The target is ribosomal protein L7Ae from Eubacteriales.

Target sequence: MSQNRSKSLGTLGLAMKSGNVASGEFLTEQAIRAGTAQLVIVAEDASDNTKKKFRNSCSYYQVPLAIQFDKDTLGNAIGKEFRASLAVLDQGFALAISKNLELEEI

Starting binder sequence: DEEIIEFLKREISRIWRRIAKSDNPQFISQALPVRQALTQAFRKFAASGDERYLAEALGHIAEANRLIGKYAQ

Predicted structure:
């Protein structure tokens, strides 16, 4: 894991502690629809249906999307169990986290 | 119109990528609010078809392009 990807996970943890992460598929989708999601991360080992769902909704609402890490890694970064998806709710955190992520074409 | 929607999506993505790869704090501080305003205008246009929001989105694209050019090497 590159130093910069590890920094992205650390920054994600800080975003969670400050109340700037919505985690889990339901809350992630609600944040996208509400216009509050600034970055969505979907685990690489999420189901194909889950990935398709978030590609479609992020494309429709134009929310930056990364499909990266696995469910265990994402959950651990925010002090939770497995998480297939999460939304970062603050633009500054979203920028800092995304600097070293590969964003999807949406 | 789908063609206009796809154009705006491509511009939003391009602008975000320029911001995300930049290490220039002056560019970032000026460009982030412009991209946020662009995304909000885009969402309103996509939801309503109201061309006033399209005009707003195009204005924000022009401002983002100006900032990109100002901070280019």
């Amino acid at each position: 894991m590159s130093q910069n990807r590890s920094k992205s996970l650390g920054t994600l943890g800080l975003a969670m502690k400050s109340g700037n992460v919505a985690s889990g598929e339901f809350l992630t989708e609600q944040a996208i629809r509400a216009g509050t999601a600034q970055l969505v991360i979907v685990a690489e080992d999420a189901s194909d249906n889950t990935k398709k769902k978030f590609r479609n909704s992020c494309s429709y609402y134009q929310v930056p999307l990364a499909i990266q890490f696995d469910k265990d890694t994402l959950g651990n970064a925010i002090g939770k169990e497995f998480r297939a998806s999460l939304a970062v709710l603050d633009q500054g955190f979203a920028l800092a986290i995304s600097k070293n992520l590969e964003l999807e074409e949406i | 119109d789908e063609e206009i929607i796809e154009f705006l999506k491509r511009e939003i993505s391009r602008i975000w990528r320029r911001i995300a790869k930049s290490d220039n704090p002056q560019f970032i501080s000026q460009a982030l609010p412009v991209r946020q305003a662009l995304t909000q205008a885009f969402r309103k246009f996509a939801a309503s078809g109201d061309e006033r929001y399209l005009a707003e989105a195009l204005g924000h694209i022009a401002e983002a392009n100006r900032l990109i050019g100002k901070y280019a090497q």

All structures and binding changes here come from computed models of the interface, not from measurement.

The first step mutates Lys9 to Tyr, Trp16 to Leu and Arg17 to Tyr, all in the binder's first helix. The predicted binding outcome, compared with the starting design as running best, is a loss. Neither sequence can be placed reliably on the target, so no contact explains the result.

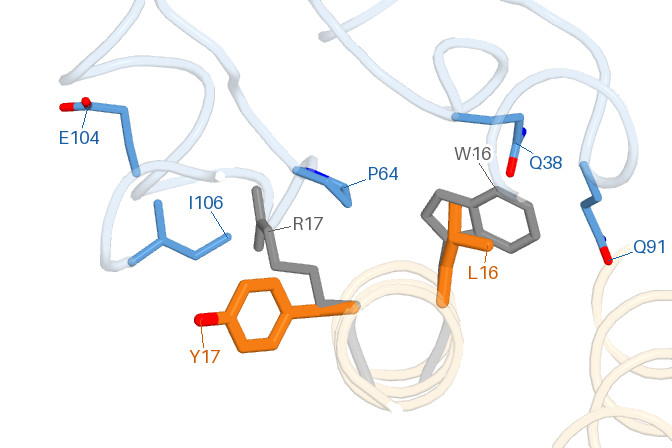
Trp16 to Leu and Arg17 to Tyr near target Pro64, Gln91 and Glu104, with the old binder overlaid on the new pose and, in all close-ups, old side chains gray, new ones orange and target residues blue. In every panel, a dashed line is a polar contact in that particular model; the text follows the consensus of the predictions, so the two can differ.

Next come binder Ile12 to Val in the first helix, and Leu32 to Asn and Phe42 to Lys in the second. Predicted affinity decreases relative to the running best. Each mutation removes hydrophobic surface, a possible cost, but the pose remains uncertain and their effects cannot be separated.

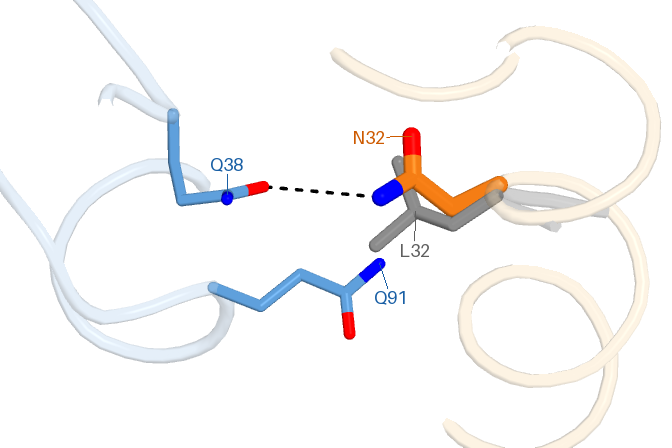
Leu32 to Asn near target Gln38 and Gln91, with the old binder overlaid on the new pose.

If binder Arg17 is mutated to Phe, loop residue Asp23 to Leu and second-helix Arg43 to His, the binder is expected to bind worse. Charged side chains give way to largely neutral ones, with no dependable pose to show which change matters.

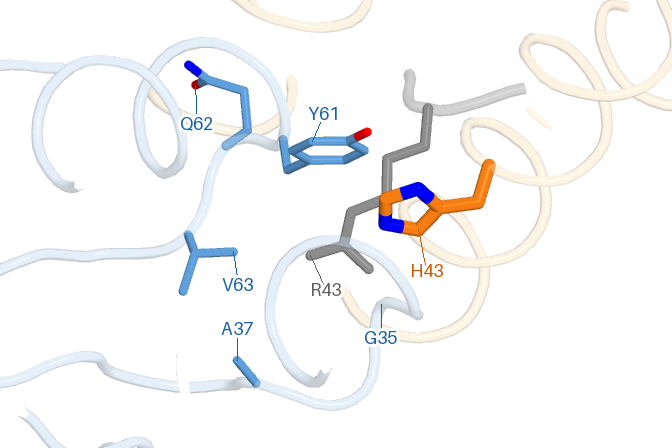
Arg43 to His, with target Tyr61, Gln62 and Val63.

After Phe42 to Ile alone, the binder is predicted to hold the target more loosely than the running best does. Contacts are unresolved, but since Ile is also hydrophobic, the size or flat shape of the ring may count.

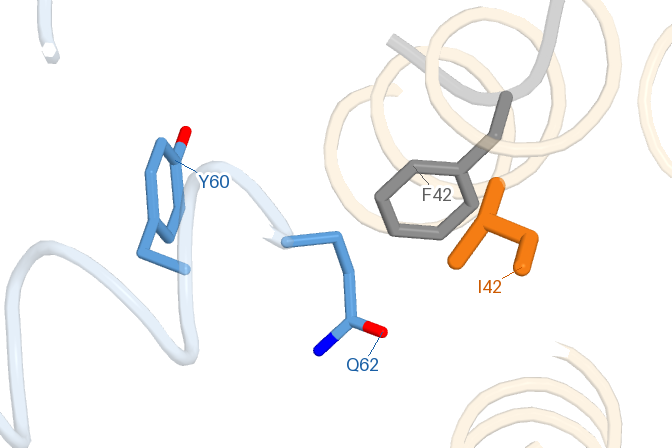
Phe42 to Ile, with target Tyr60 and Gln62.

With Lys9 to Asn, Arg17 to Asn and Ala20 to Gln in the binder's first helix, modelled binding suffers. Asn is a poor helix former and positive charge is lost, though neither explanation can be checked without a settled pose.

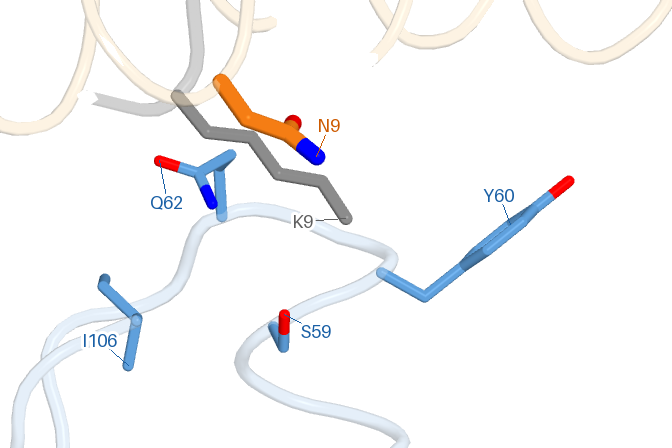
Lys9 to Asn, with target Ser59, Tyr60, Gln62 and Ile106.

For binder Ser22 to Lys in the loop, together with Arg35 to Gln and Phe42 to Val in the second helix, the computed outcome is a loss. Placement is still unclear. Removing the ring at position 42 could contribute, as the Ile variant suggests.

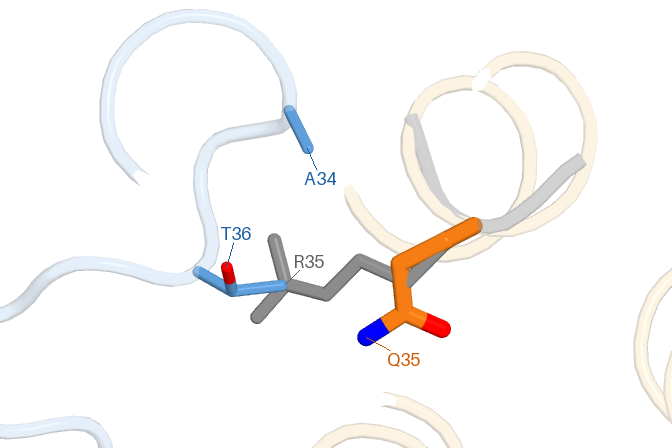
Arg35 to Gln near target Ala34 and Thr36, with the old binder overlaid on the new pose.

Following binder Ile12 to Thr and Ile19 to Asp in the first helix and Gln36 to His in the second, predicted affinity decreases. Polar replacements for Ile could weaken the fold or a binding surface, and the uncertain model cannot distinguish these.

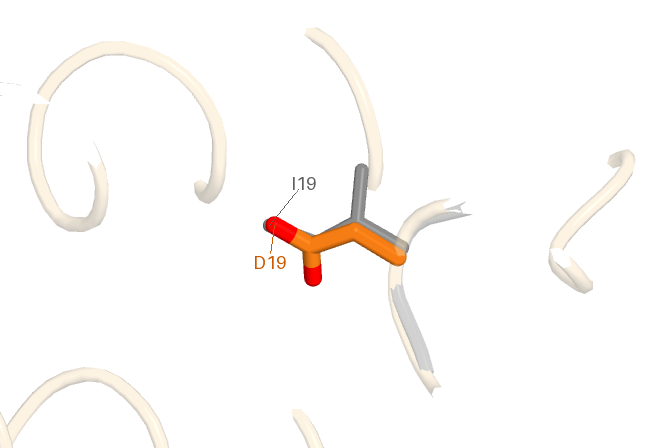
Ile19 to Asp, with the old binder overlaid on the new pose and no target residue near enough to draw.

If Lys9 alone becomes Arg, the binder is expected to bind worse than the running best. No trustworthy contacts are available, but the charge is unchanged, so positive charge by itself does not appear sufficient here.

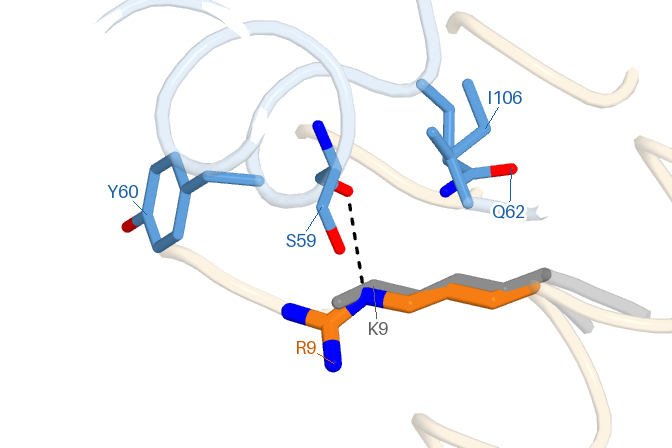
Lys9 to Arg, with target Ser59, Tyr60, Gln62 and Ile106.

After Asp23 to His in its loop, the binder is predicted to hold on about as tightly as the running best does. Removing this negative charge leaves the pose unsettled, and the mutation is not kept.

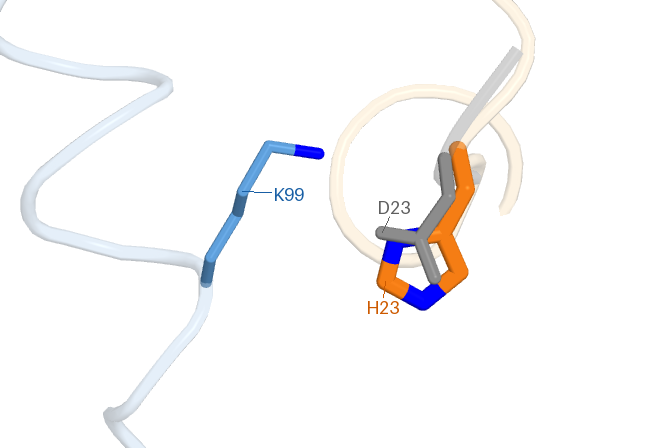
Asp23 to His, with target Lys99.

With binder Arg17 to Leu, modelled binding is essentially unaffected. A helix-friendly hydrophobic residue seems tolerated in this poorly placed binder, but the starting design remains the running best.

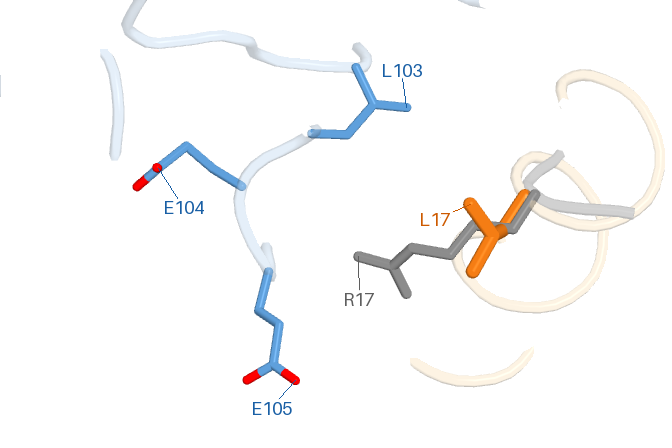
Arg17 to Leu, with target Leu103, Glu104 and Glu105.

The predicted outcome for binder Trp16 to Arg is a loss. A broad aromatic surface gives way to a flexible, charged chain, which may pack less well, although there is no reliable interface to confirm this.

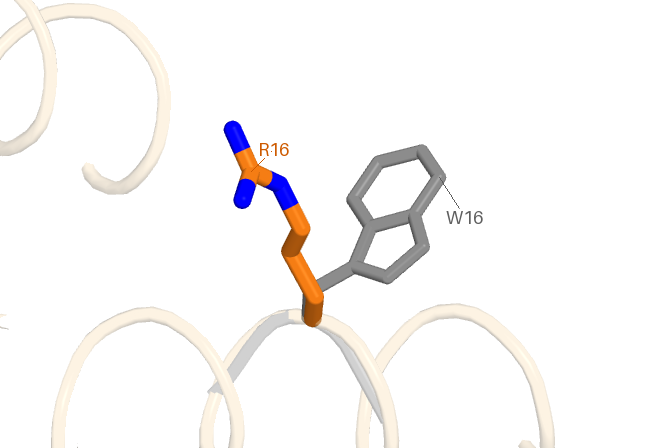
Trp16 to Arg, with the old binder overlaid on the new pose and no target residue near enough to draw.

Following binder Leu32 to Ile, computed affinity decreases. The pose is again undetermined. Ile branches closer to the backbone than Leu and may suit this helical position less well.

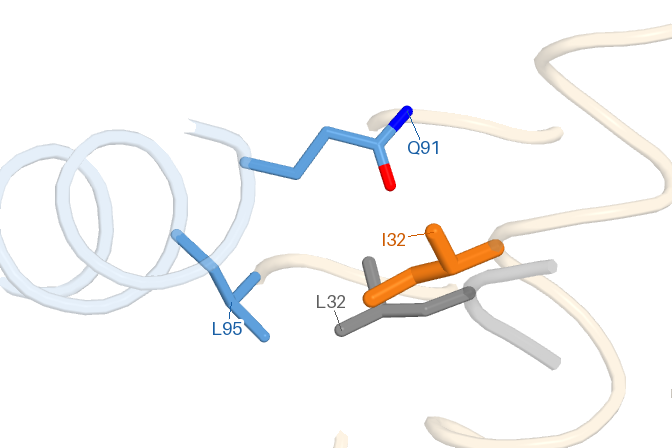
Leu32 to Ile, with target Gln91 and Leu95.

If Phe42 is mutated to His, the binder is expected to bind worse. Contacts offer no explanation, but a smaller, more polar ring appears no more able than Ile to stand in for Phe.

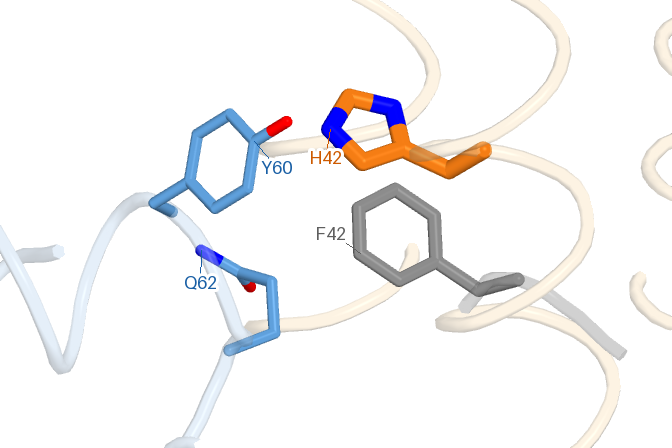
Phe42 to His, with target Tyr60 and Gln62.

After Ile19 to Leu, late in its first helix, the binder is predicted to hold the target far more tightly than the running best does. The complex now has a well-defined pose, in which binder Leu19 rests against Leu95 on a target helix. The two side chains are isomers, so the benefit probably comes from shape or from the greater helix preference of Leu. The mutation is carried forward.

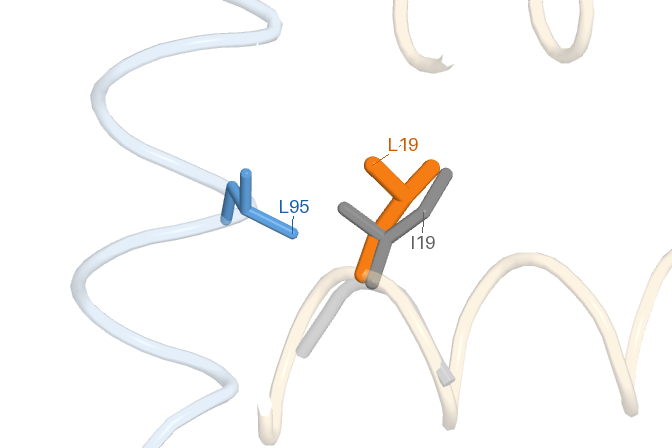
Ile19 to Leu, with target Leu95.

With binder Arg17 to Trp, modelled binding suffers against the new running best. Arg17 forms a salt bridge with target Glu105 and hydrogen bonds to the backbone of target Leu103 and Glu104, whereas Trp only leans on Leu103. The backbone of binder Ala20 gains a hydrogen bond to target Lys99, but binder Trp16 loses its hydrogen bond to target Ser98, and binder Leu19 leaves target Leu95. Since Leu at position 17 made little difference earlier, the bulk of Trp may matter as well as the lost charge.

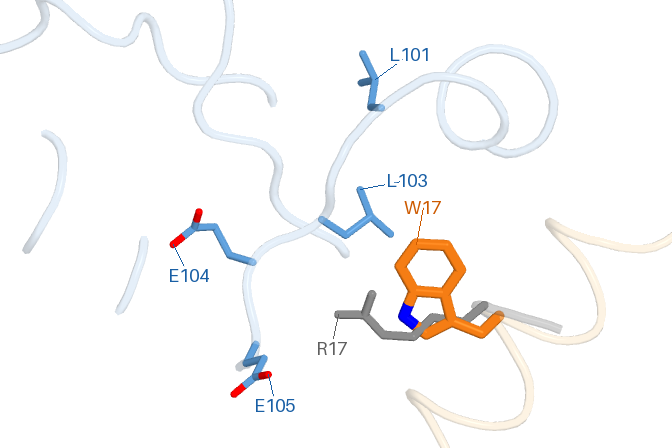
Arg17 to Trp, with target Leu101, Leu103, Glu104 and Glu105.

For binder Gln36 to Arg, the predicted outcome is a loss. Gln36 lies against target Gln91, and Arg hydrogen bonds to it instead. The new bond may not repay the cost of confining a long, charged side chain, but the contacts alone do not explain the result.

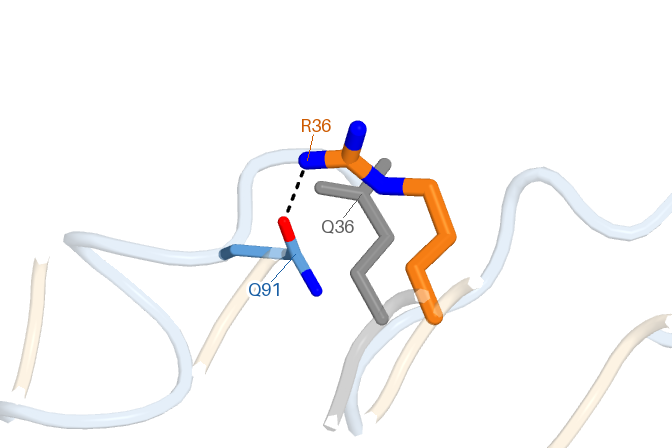
Gln36 to Arg, with target Gln91.

Following binder Ala20 to Ile, predicted affinity increases greatly. Ala20 packs only against target Ser98, while Ile reaches Leu95, Ser98 and Lys99 of that helix, and its backbone hydrogen bonds to Lys99. The larger side chain plausibly fills space over the target's leucine and the hydrocarbon stem of its lysine. The gain comes despite losing the hydrogen bond from binder Trp16 to target Ser98, the contact of binder Leu19 with target Leu95, and a salt bridge from binder Asp23 to target Lys99. Ile20 joins Leu19 in the running best.

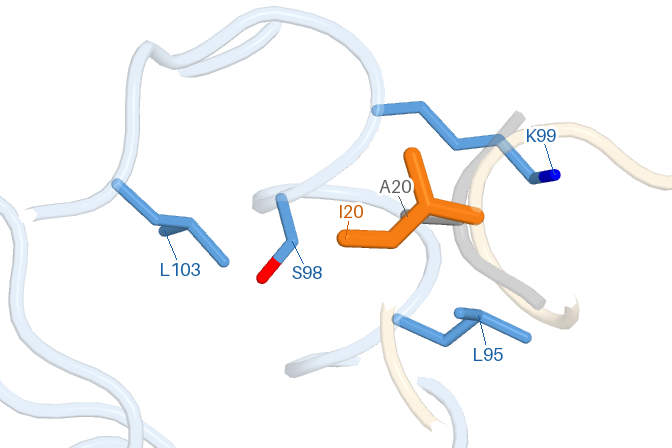
Ala20 to Ile, with target Leu95, Ser98, Lys99 and Leu103.

If Gln36 to Gly, Phe42 to Tyr and Ala46 to Arg are made together in its second helix, the binder is expected to bind better. Gly36 gives up nearly all of the contact Gln made with target Gln91. Tyr42 keeps the packing of Phe against target Gln62, extends it to Tyr61 and hydrogen bonds to the backbone of Tyr60. Where binder Ala46 only grazes target Tyr60, Arg lies along it and also bonds to its backbone.

Elsewhere, binder Lys9 loses a hydrogen bond to the backbone of target Ser59, and binder Leu32 parts from target Leu95. Target Tyr60 sits near the end of a helix, where exposed carbonyls would suit the new hydrogen-bond donors, but no single mutation can be credited. All three are carried forward.

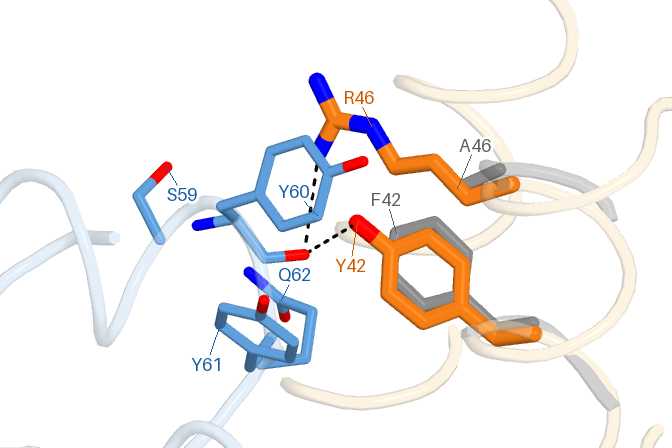
Phe42 to Tyr and Ala46 to Arg, with target Ser59, Tyr60, Tyr61 and Gln62.

After Lys9 to Glu, the binder is predicted to hold on far more loosely than the running best does. Lys9 hydrogen bonds to target Ser59 and packs against Gln62, and Glu retains only the packing. A negative charge is probably unwelcome near the carbonyls that end this target helix. Arg also fared worse earlier, so the length and shape of Lys may matter too. The mutation is discarded.

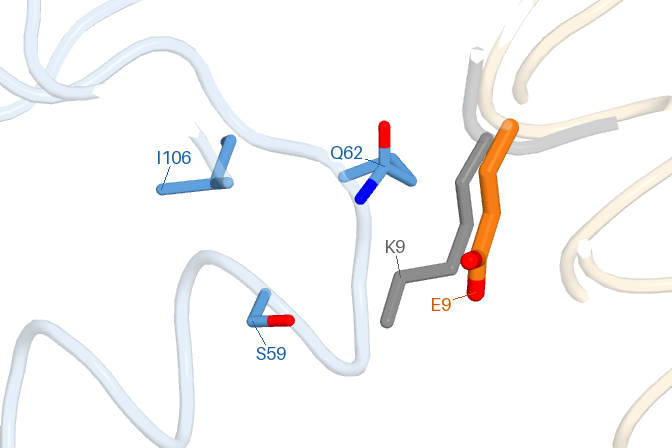
Lys9 to Glu, with target Ser59, Gln62 and Ile106.

The best design overall carries Ile19 to Leu, Ala20 to Ile, Gln36 to Gly, Phe42 to Tyr and Ala46 to Arg. It has a confidently modelled interface and is predicted to bind far better than the start.

Final binder sequence: DEEIIEFLKREISRIWRRLIKSDNPQFISQALPVRGALTQAYRKFRASGDERYLAEALGHIAEANRLIGKYAQ

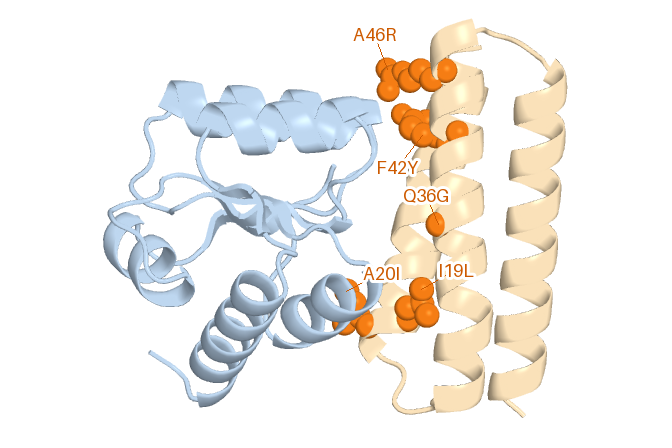
The final complex, with the target pale blue, the binder pale orange and side chains that differ from the start as orange spheres.

The predictions favor a binder that covers two patches of this target. The first, the helix running from Gln91 to Lys99, calls for well-fitted hydrophobic side chains. In the final model, binder Trp16, Leu19, Ile20 and Ile28 gather around target Leu95, with Trp16 also reaching Pro64, Ala94 and Ser98, and binder Leu32 meets target Gln91. The backbone at binder positions 19, 20 and 22 hydrogen bonds to target Lys99. Leu at 19 and Ile at 20 have the clearest support, each giving a large predicted gain on its own.

The second patch, target Ser59 to Pro64, favors long or aromatic side chains that both pack and donate hydrogen bonds. Binder Tyr42 and Arg46 bond to the backbone of target Tyr60, binder Arg43 to that of Tyr61, and binder Lys9 to Ser59. Binder Ile12 and Arg35 add packing against target Gln62 and Pro64, respectively.

On the binder, the predictions argue against replacing Lys9, especially with Glu, and against trading the six-membered ring at 42 for Ile or His. They also disfavor Arg at 16 or 36, Trp at 17 and Ile at 32. Close fit appears to count for more than simply adding a hydrogen bond or preserving a salt bridge.